# A helical minibinder against a Natranaeroarchaeum CBS domain

Target, a CBS domain from Natranaeroarchaeum: MQVKDCMTSPVVTVSPTDTVHDAMGTMLAEHVGSVVVMDGEPVGILTRSDVLRDIYRNGADVAETRVQDIMSTELVTISPCDSVDKALHEMELHGIKKLPVVGQGLVGIVTLADIGRNRSERVIKVQNARTD

Starting binder, 71 residues: DEERERIEREMERVERRIRKEAKEKKKKSKSEGEMLMQVLIKIMELMEQGASIEEVELILELIIEYVADED

Folding the sequences together gives this model.
């Protein structure tokens, strides 16, 4: 199974100079938990967790905080033609659950949930049962 | 505007949902529930300091989506 077979498209994106307030609105309107930050090319990823942690640590000044100020810039990507097994390896190696998919530009985002939903519910249950 | 009381009732509803989700999930989700409870406390503090109702509602909706969806 290749990443393109289970990835989410089209990708919801924001600009690094957008406010966190606007990015939160985009996440809610599009029903997504993460957005890819684009500045001509993918430069980062912003998740619900990133926003909530920033609120906890620094207060809720989301109207004056820019996406680039809190986004994850250690961007790990995957090819649409790569195997889902490779995507799983990259996720485990980097401790992440979401990968932007880049081929001729940004073409999607793949999540641990996407892979598990398409491979087997049993595989997901085994992975979750192995923690703690 | 006295929409503050409506927001406080909504925060209580969100708090109950966070606690319910933490009880029904693994220990790892309990740690996330504790972070979310701290975010709610921070929101209460910001409302006392005059934060906009729109900002508070947006944060509350984000919390609801977070606890409902693992994505």
């Amino acid at each position: 199974m290749q990443v393109k077979d289970c990835m989410t498209s089209p990708v919801v994106t924001v600009s690094p100079t957008d406010t966190v307030h606007d990015a939160m609105g985009t996440m809610l309107a599009e029903h997504v938990g993460s957005v890819v930050v684009m500045d001509g090319e993918p430069v980062g990823i912003l998740t619900r967790s990133d926003v909530l942690r920033d609120i906890y640590r620094n207060g809720a000044d989301v109207a004056e905080t820019r996406v680039q100020d809190i986004m994850s810039t250690e961007l790990v990507t995957i090819s649409p033609c790569d195997s889902v097994d490779k995507a799983l390896h990259e996720m485990e190696l980097h401790g992440i659950k979401k990968l932007p998919v880049v081929g001729q530009g940004l073409v999607g985002i793949v999540t641990l949930a996407d892979i598990g939903r398409n491979r087997s519910e049993r595989v997901i249950k085994v992975q979750n049962a192995r923690t703690d | 505007d006295e929409e503050r009381e409506r927001i406080e009732r909504e925060m209580e509803r969100v708090e109950r949902r966070i606690r319910k989700e933490a009880k029904e999930k693994k220990k790892k989700s309990k740690s996330e529930g504790e972070m979310l409870m701290q975010v709610l406390i921070k929101i209460m503090e910001l409302m006392e300091q005059g934060a906009s109702i729109e900002e508070v509602e947006l944060i509350l909706e984000l919390i609801i989506e977070y606890v409902a969806d693992e994505d």

The site was mostly helical, with target M24, M27, L28, V51, L52, I55 and Y56 forming a hydrophobic patch bordered by H21, R48, R53 and a loop carrying D61 and V62. The binder covered it with helices 2 and 3. All structures and outcomes here were computed, and none was tested by experiment.

## Helix 3 and its flanking loops

The first design carried K26->E/E55->N. Binder K26, in a loop, had no steady target contact, while E55 on helix 3 rested against target V62. The calculation disfavored the pair. E26 stayed clear of the target, and N55 traded the V62 contact for a hydrogen bond to target H21; which mutation was responsible was unclear.

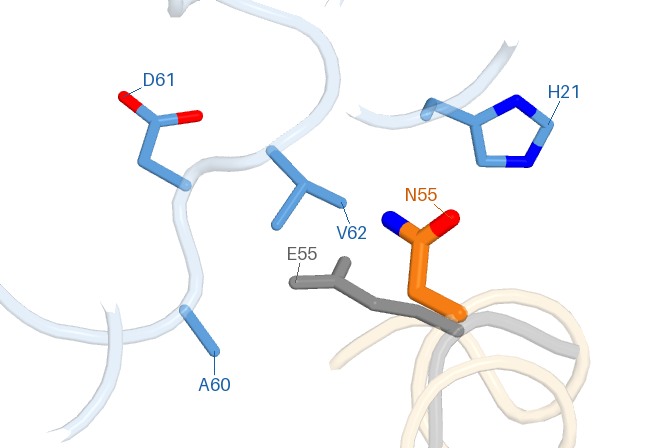
E55->N near target H21, D61 and V62, with the old side chain gray, the new one orange and target residues blue. The close-ups each come from a single predicted structure, whose polar contacts are dashed; a bond that most other predictions lack is treated as absent in the text.

L58->H/D71->W changed a leucine lying against target H21, M24 and L28, and a terminal aspartate that only grazed the target around K98 and A113. This was strongly disfavored, and no reliable binding mode emerged. A polar imidazole may have suited the greasy surface poorly, though the bulky tryptophan could also have contributed.

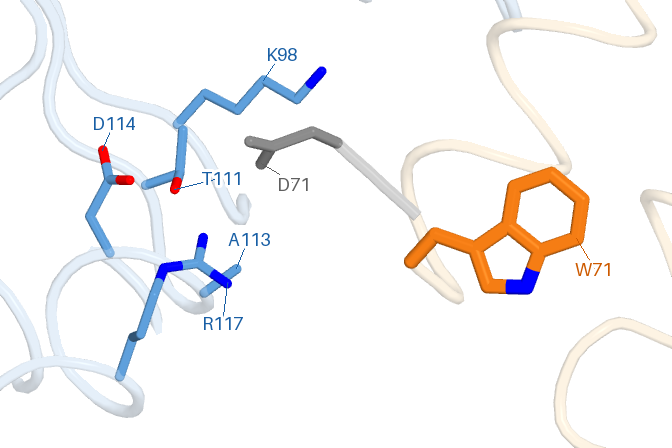
D71->W, overlaid on the earlier design's pose, near target K98, A113 and R117.

In I59->V/E65->L, the binder's isoleucine had contacted target M24 and I55, and its glutamate had lain along target L28 and R48, forming a salt bridge with the arginine. The design was disfavored and could not be placed with confidence. Valine's shorter reach was one possible cause, but the mutations were not separated.

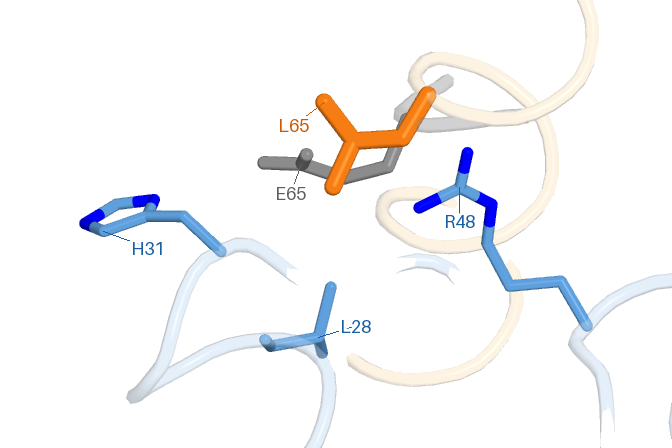
E65->L beside target L28, H31 and R48.

Next came I63->L/D69->L. Binder I63 had brushed target L52, and D69, just past helix 3, had been paired with target R48. The calculation was indifferent. L63 settled against L52, but L69 hardly reached R48, and binder E55 and L58 lost touch with target V62 and L28, respectively. Gains and losses may have cancelled, and the starting binder was kept.

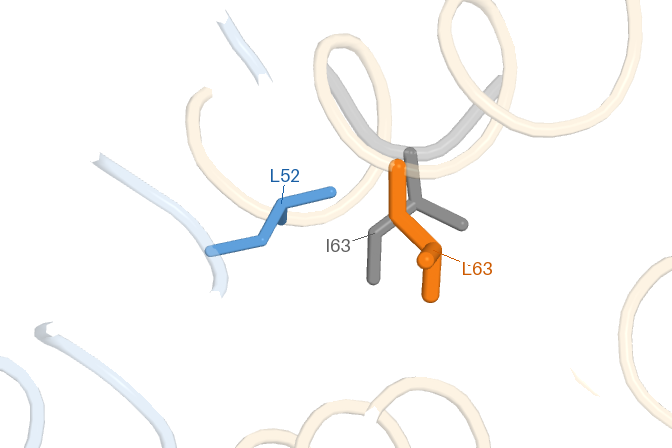
I63->L beside target L52.

K26->L/E55->K/I59->M altered the contact-free loop lysine, the glutamate on target V62 and the isoleucine on target M24 and I55. The combination was disfavored, with an uncertain placement that left no contacts to interpret. Both designs that replaced I59 had now lost ground, hinting that its shape mattered, although neither changed it alone.

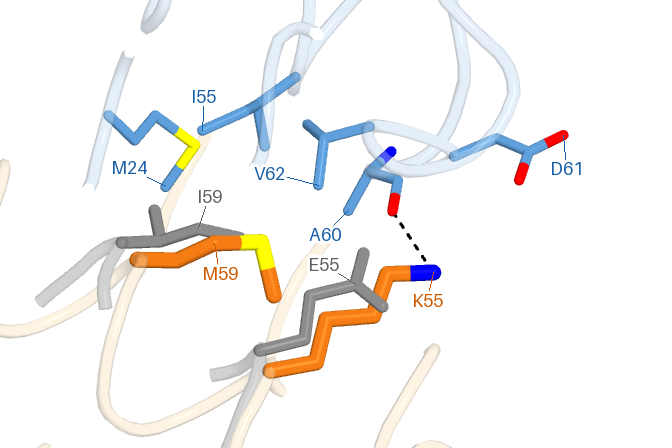
I59->M/E55->K near target M24, I55, D61 and V62.

I63->T/E65->S/D71->N replaced the isoleucine grazing target L52, the glutamate bridged to target R48 and the loosely placed terminal aspartate. The calculation favored it, and it became the best design so far. T63 still grazed L52, S65 only brushed target L28 and R48, and N71 made no lasting contact.

Binder L62 now reached target M27 and D69 lay closer against R48, while binder V39, L46 and E55 lost contacts with target Y56, A60 and V62, respectively. Helix 3 may have reseated, and the E65 salt bridge was evidently dispensable here.

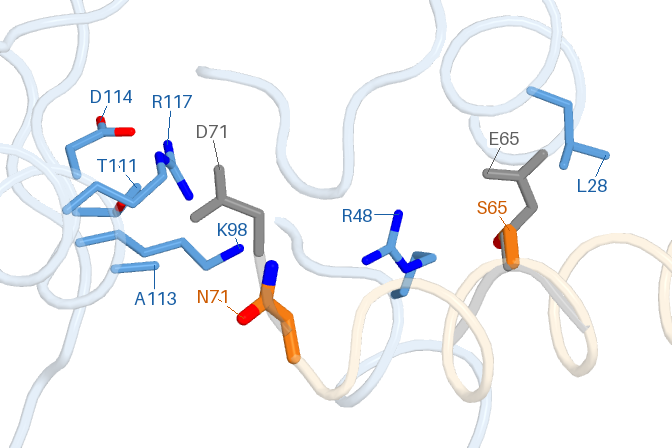
E65->S/D71->N with target L28, R48, K98 and A113.

On that background came E55->Y/L58->I/L62->P. Binder E55 had sat near the like-charged target D61, L58 on target H21, M24 and L28, and L62 among target M24, M27, L28, R48, V51 and L52. The calculation disfavored this heavily and found no dependable pose. Proline lacks the backbone NH a helix needs, so it probably distorted helix 3 at the heart of the interface, whatever the other mutations added.

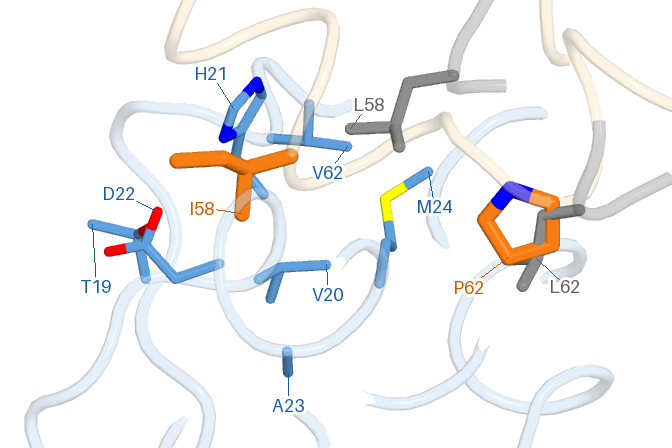
L62->P/L58->I, overlaid on the earlier design's pose, with target H21, M24 and V62.

## Helix 2 and the center of the patch

V39->I/D69->E lengthened the helix 2 valine that touched target L52 and the aspartate paired with target R48. It was neither favored nor disfavored, and was not retained. I39 reached target Y56 as well as L52, but E69 lay against R48 without a salt bridge, and binder I59 left target M24. There appeared to be room for an extra carbon at position 39.

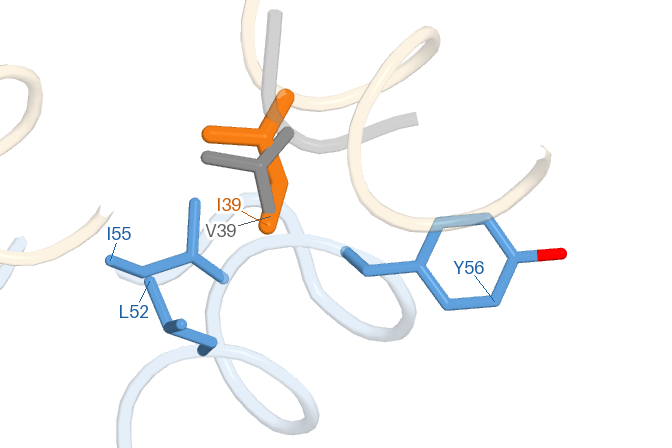
V39->I against target L52, I55 and Y56.

E12->K/Q38->G changed a helix 1 glutamate with no steady target contact and a helix 2 glutamine resting on target Y56. The pair was favored and carried forward in the best design so far. K12 also stayed off the target and G38 barely met Y56, but binder V39 regained its contact with that ring. Removing the glutamine may have let the tyrosine settle against the valine, though an indirect effect of K12 remained possible.

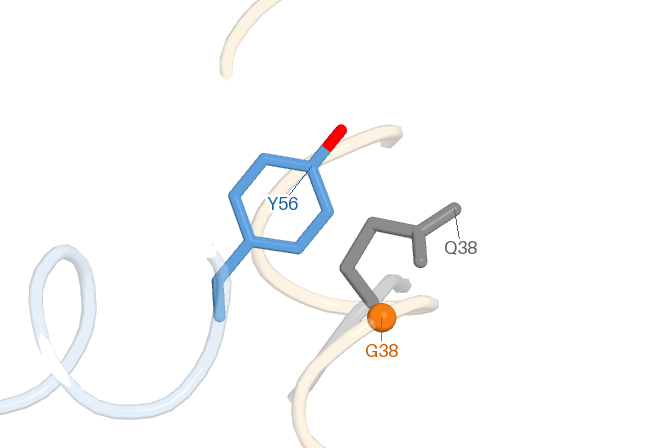
Q38->G beside target Y56.

M35->S/L62->V shortened the binder methionine spanning target L52, R53 and Y56, along with the central leucine. The calculation came out strongly against it. S35 kept only Y56, and V62 of the binder still touched target M24, L28, R48 and L52 but no longer M27 or V51. Thinning the hydrophobic packing from both helices at once was the likely cost.

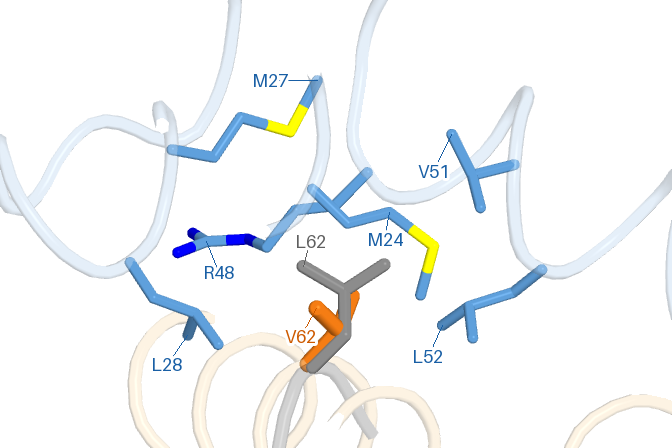
L62->V among target M24, M27, L28, R48, V51 and L52.

M35->E/S65->A replaced the same methionine and the serine that skimmed target L28 and R48. This design was disfavored. E35 formed salt bridges with target R53 and R57 and kept Y56, and A65 leaned on R48, but binder V39 slipped off Y56. Like serine before it, glutamate left target L52 untouched, suggesting that exposed ion pairs were a poor substitute for methionine's nonpolar cover.

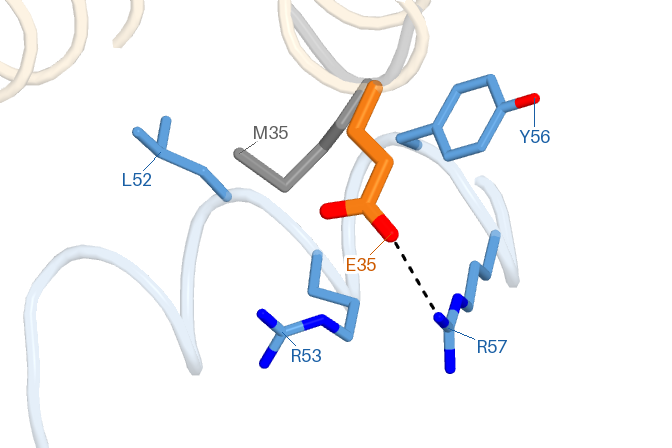
M35->E with target L52, R53, Y56 and R57.

K28->H/L62->G/D69->E changed a binder loop lysine near the like-charged target K97, the central leucine and the aspartate bridged to target R48. The calculation disfavored the set. H28 made no steady contact, E69 kept the bridge and binder S65 moved against R48. G62, however, scarcely touched the patch, and binder I59 lost target M24, so an unfilled hollow was the probable cause. Since removing this side chain fared less badly than M35->S/L62->V, the serine may have contributed to that larger setback.

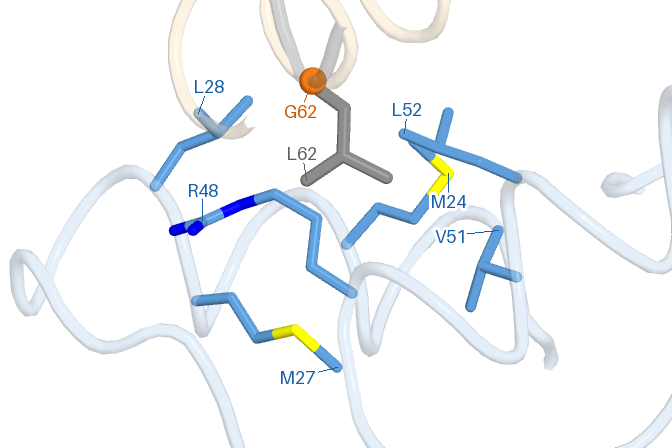
L62->G among target M24, M27, L28, R48, V51 and L52.

## The rim near target L28 and H21

K27->G/E61->G removed a binder loop lysine with no steady contact and a helix 3 glutamate lying on target L28. The calculation favored the result, making it the best design so far. G27 stayed off the target, G61 only grazed L28, and binder K28 no longer approached target K97. Relief of that repulsion, or removal of a carboxylate from beside a leucine, might have helped, but the contacts did not settle it.

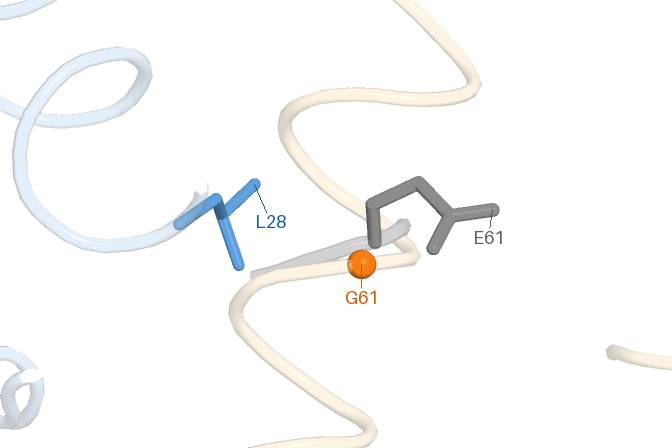
E61->G beside target L28.

R19->H/A22->F/E55->N combined two helix 1 positions lacking steady target contacts with the glutamate near target D61. The calculation showed no preference, and the design was set aside. H19 and F22 stayed off the target, and N55 again hydrogen-bonded to target H21. Meanwhile the hydrogen bonds that binder S65 had by then formed with target R48 were lost, perhaps offsetting any gain.

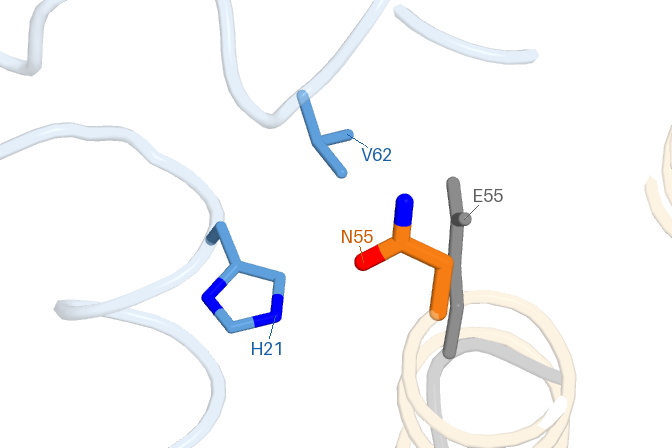
E55->N with target H21 and V62.

E48->K/E54->N replaced binder glutamates on helices 2 and 3, neither in regular contact with the target. The assessment was essentially unchanged, and they were not carried forward. Neither new residue engaged the target, so charge at these positions seemed to matter little.

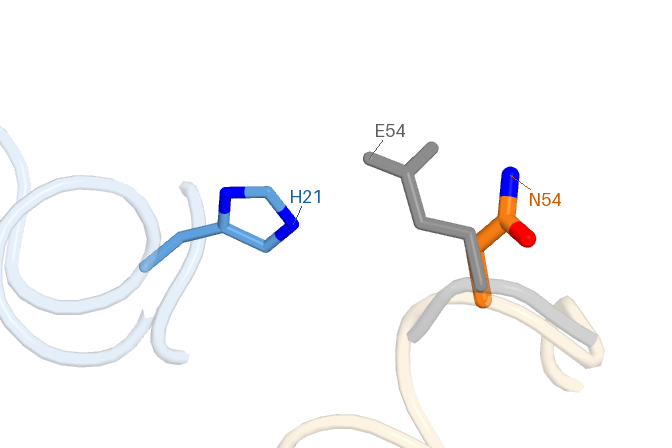
E54->N near target H21.

## The surface from target Y56 across to H21

V39->W/Y66->E changed the valine now seated on target L52, I55 and Y56, and the tyrosine covering target R48, S49 and L52. It was disfavored by a wide margin, with no trustworthy pose. Tryptophan may have overfilled a space that accepted isoleucine, while glutamate removed an aromatic lid from L52; either could have been enough.

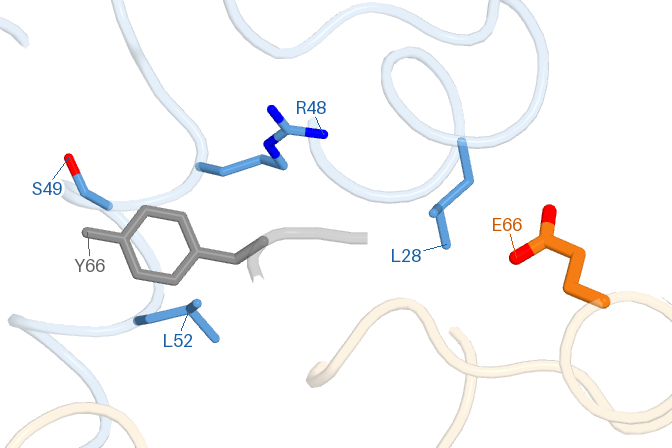
Y66->E, overlaid on the earlier design's pose, with target R48, S49 and L52.

L58->Y/L62->W enlarged the binder leucine on target H21 and M24, together with the central leucine. The calculation disfavored it. Y58 lay on target H21, M24 and G25 and hydrogen-bonded to the backbone of H21 and G25. W62 bonded to the backbone of target M24 but missed M27 and L28.

Binder L36, L46 and E55 gained contacts, while I59 lost target I55 and S65 lost its backbone hydrogen bond to target R48. The rings probably shifted helix 3, and the new contacts did not appear to make up for the altered fit.

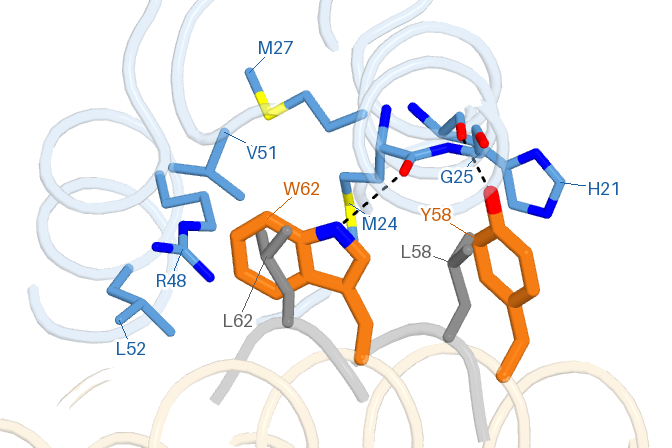
L62->W/L58->Y with target H21, M24, G25, V51 and L52.

E54->R/E55->L replaced a contact-free binder glutamate and its neighbor near target D61. The calculation rated it about level with the best design so far, which was kept. R54 stayed off the target, L55 brushed target H21, A60 and V62, and binder L46 regained A60. As with asparagine, removing the like charge brought no net benefit, perhaps because this edge was exposed to solvent.

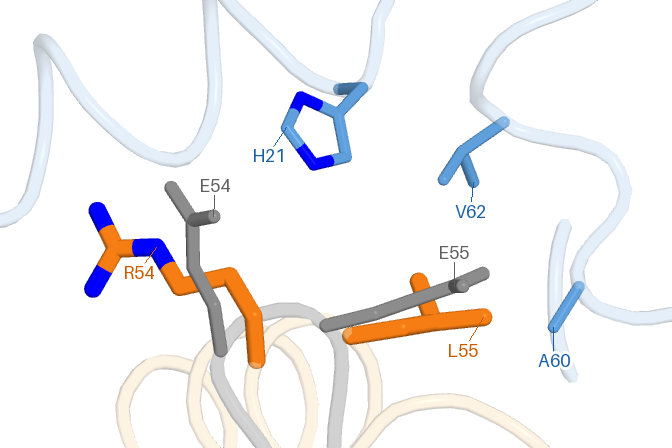
E55->L/E54->R near target H21, A60 and V62.

S29->N/V39->F/L58->S changed a binder loop serine without steady contacts, the valine on target L52, I55 and Y56, and the leucine on target H21 and M24. This was sharply disfavored and yielded no credible placement. Phenylalanine may have crowded position 39, as suspected for tryptophan, while serine would have offered M24 little nonpolar surface.

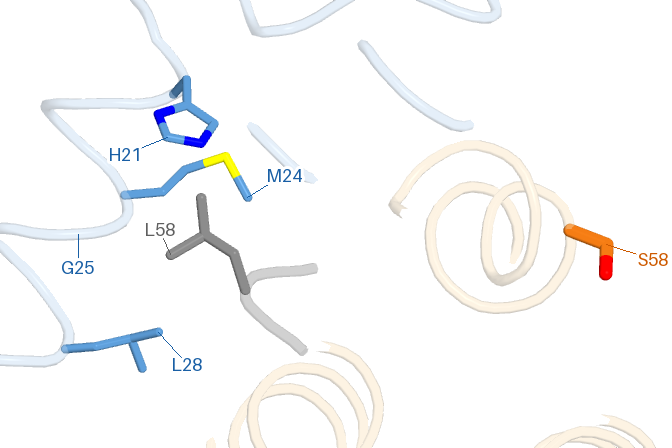
L58->S, overlaid on the earlier design's pose, with target H21, M24, G25 and L28.

## What the site asks of a binder

The best design overall carried E12->K/K27->G/Q38->G/E61->G/I63->T/E65->S/D71->N. The calculation strongly favored it over the starting binder and modelled its interface with confidence.

Its sequence: DEERERIEREMKRVERRIRKEAKEKKGKSKSEGEMLMGVLIKIMELMEQGASIEEVELILGLTISYVADEN

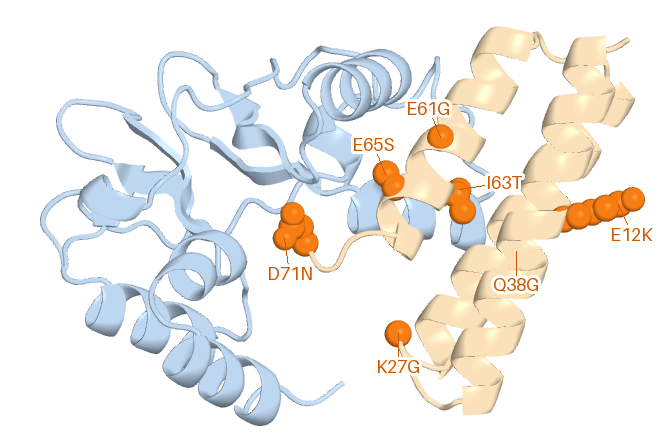
The final complex, with the target pale blue, the binder pale orange and side chains that differ from the start as orange spheres.

The predictions favored an aliphatic core that fitted the target's patch closely. Binder L62 was central, reaching from target M24 to L52, and every design that replaced it fell behind. Beside it, L58 covered target H21 and M24, and I59 covered M24 and I55. Target L52 and Y56 were best served by a long nonpolar methionine at binder position 35 and a compact valine or isoleucine at 39, with binder Y66 closing over target L52 and R48. Because mutations always came in groups, each preference is an inference.

Around that core, the favored designs had small residues at binder positions 38, 61 and 65. Target R48 was met by hydrogen bonds from binder S65 and a salt bridge from D69, although losing that bridge could be tolerated. Binder positions 48, 54 and 55 appeared permissive. The predictions argued against aromatic bulk at 39, 58 or 62, proline within helix 3, and shrinking the core side chains or making them polar, even in exchange for new salt bridges or hydrogen bonds.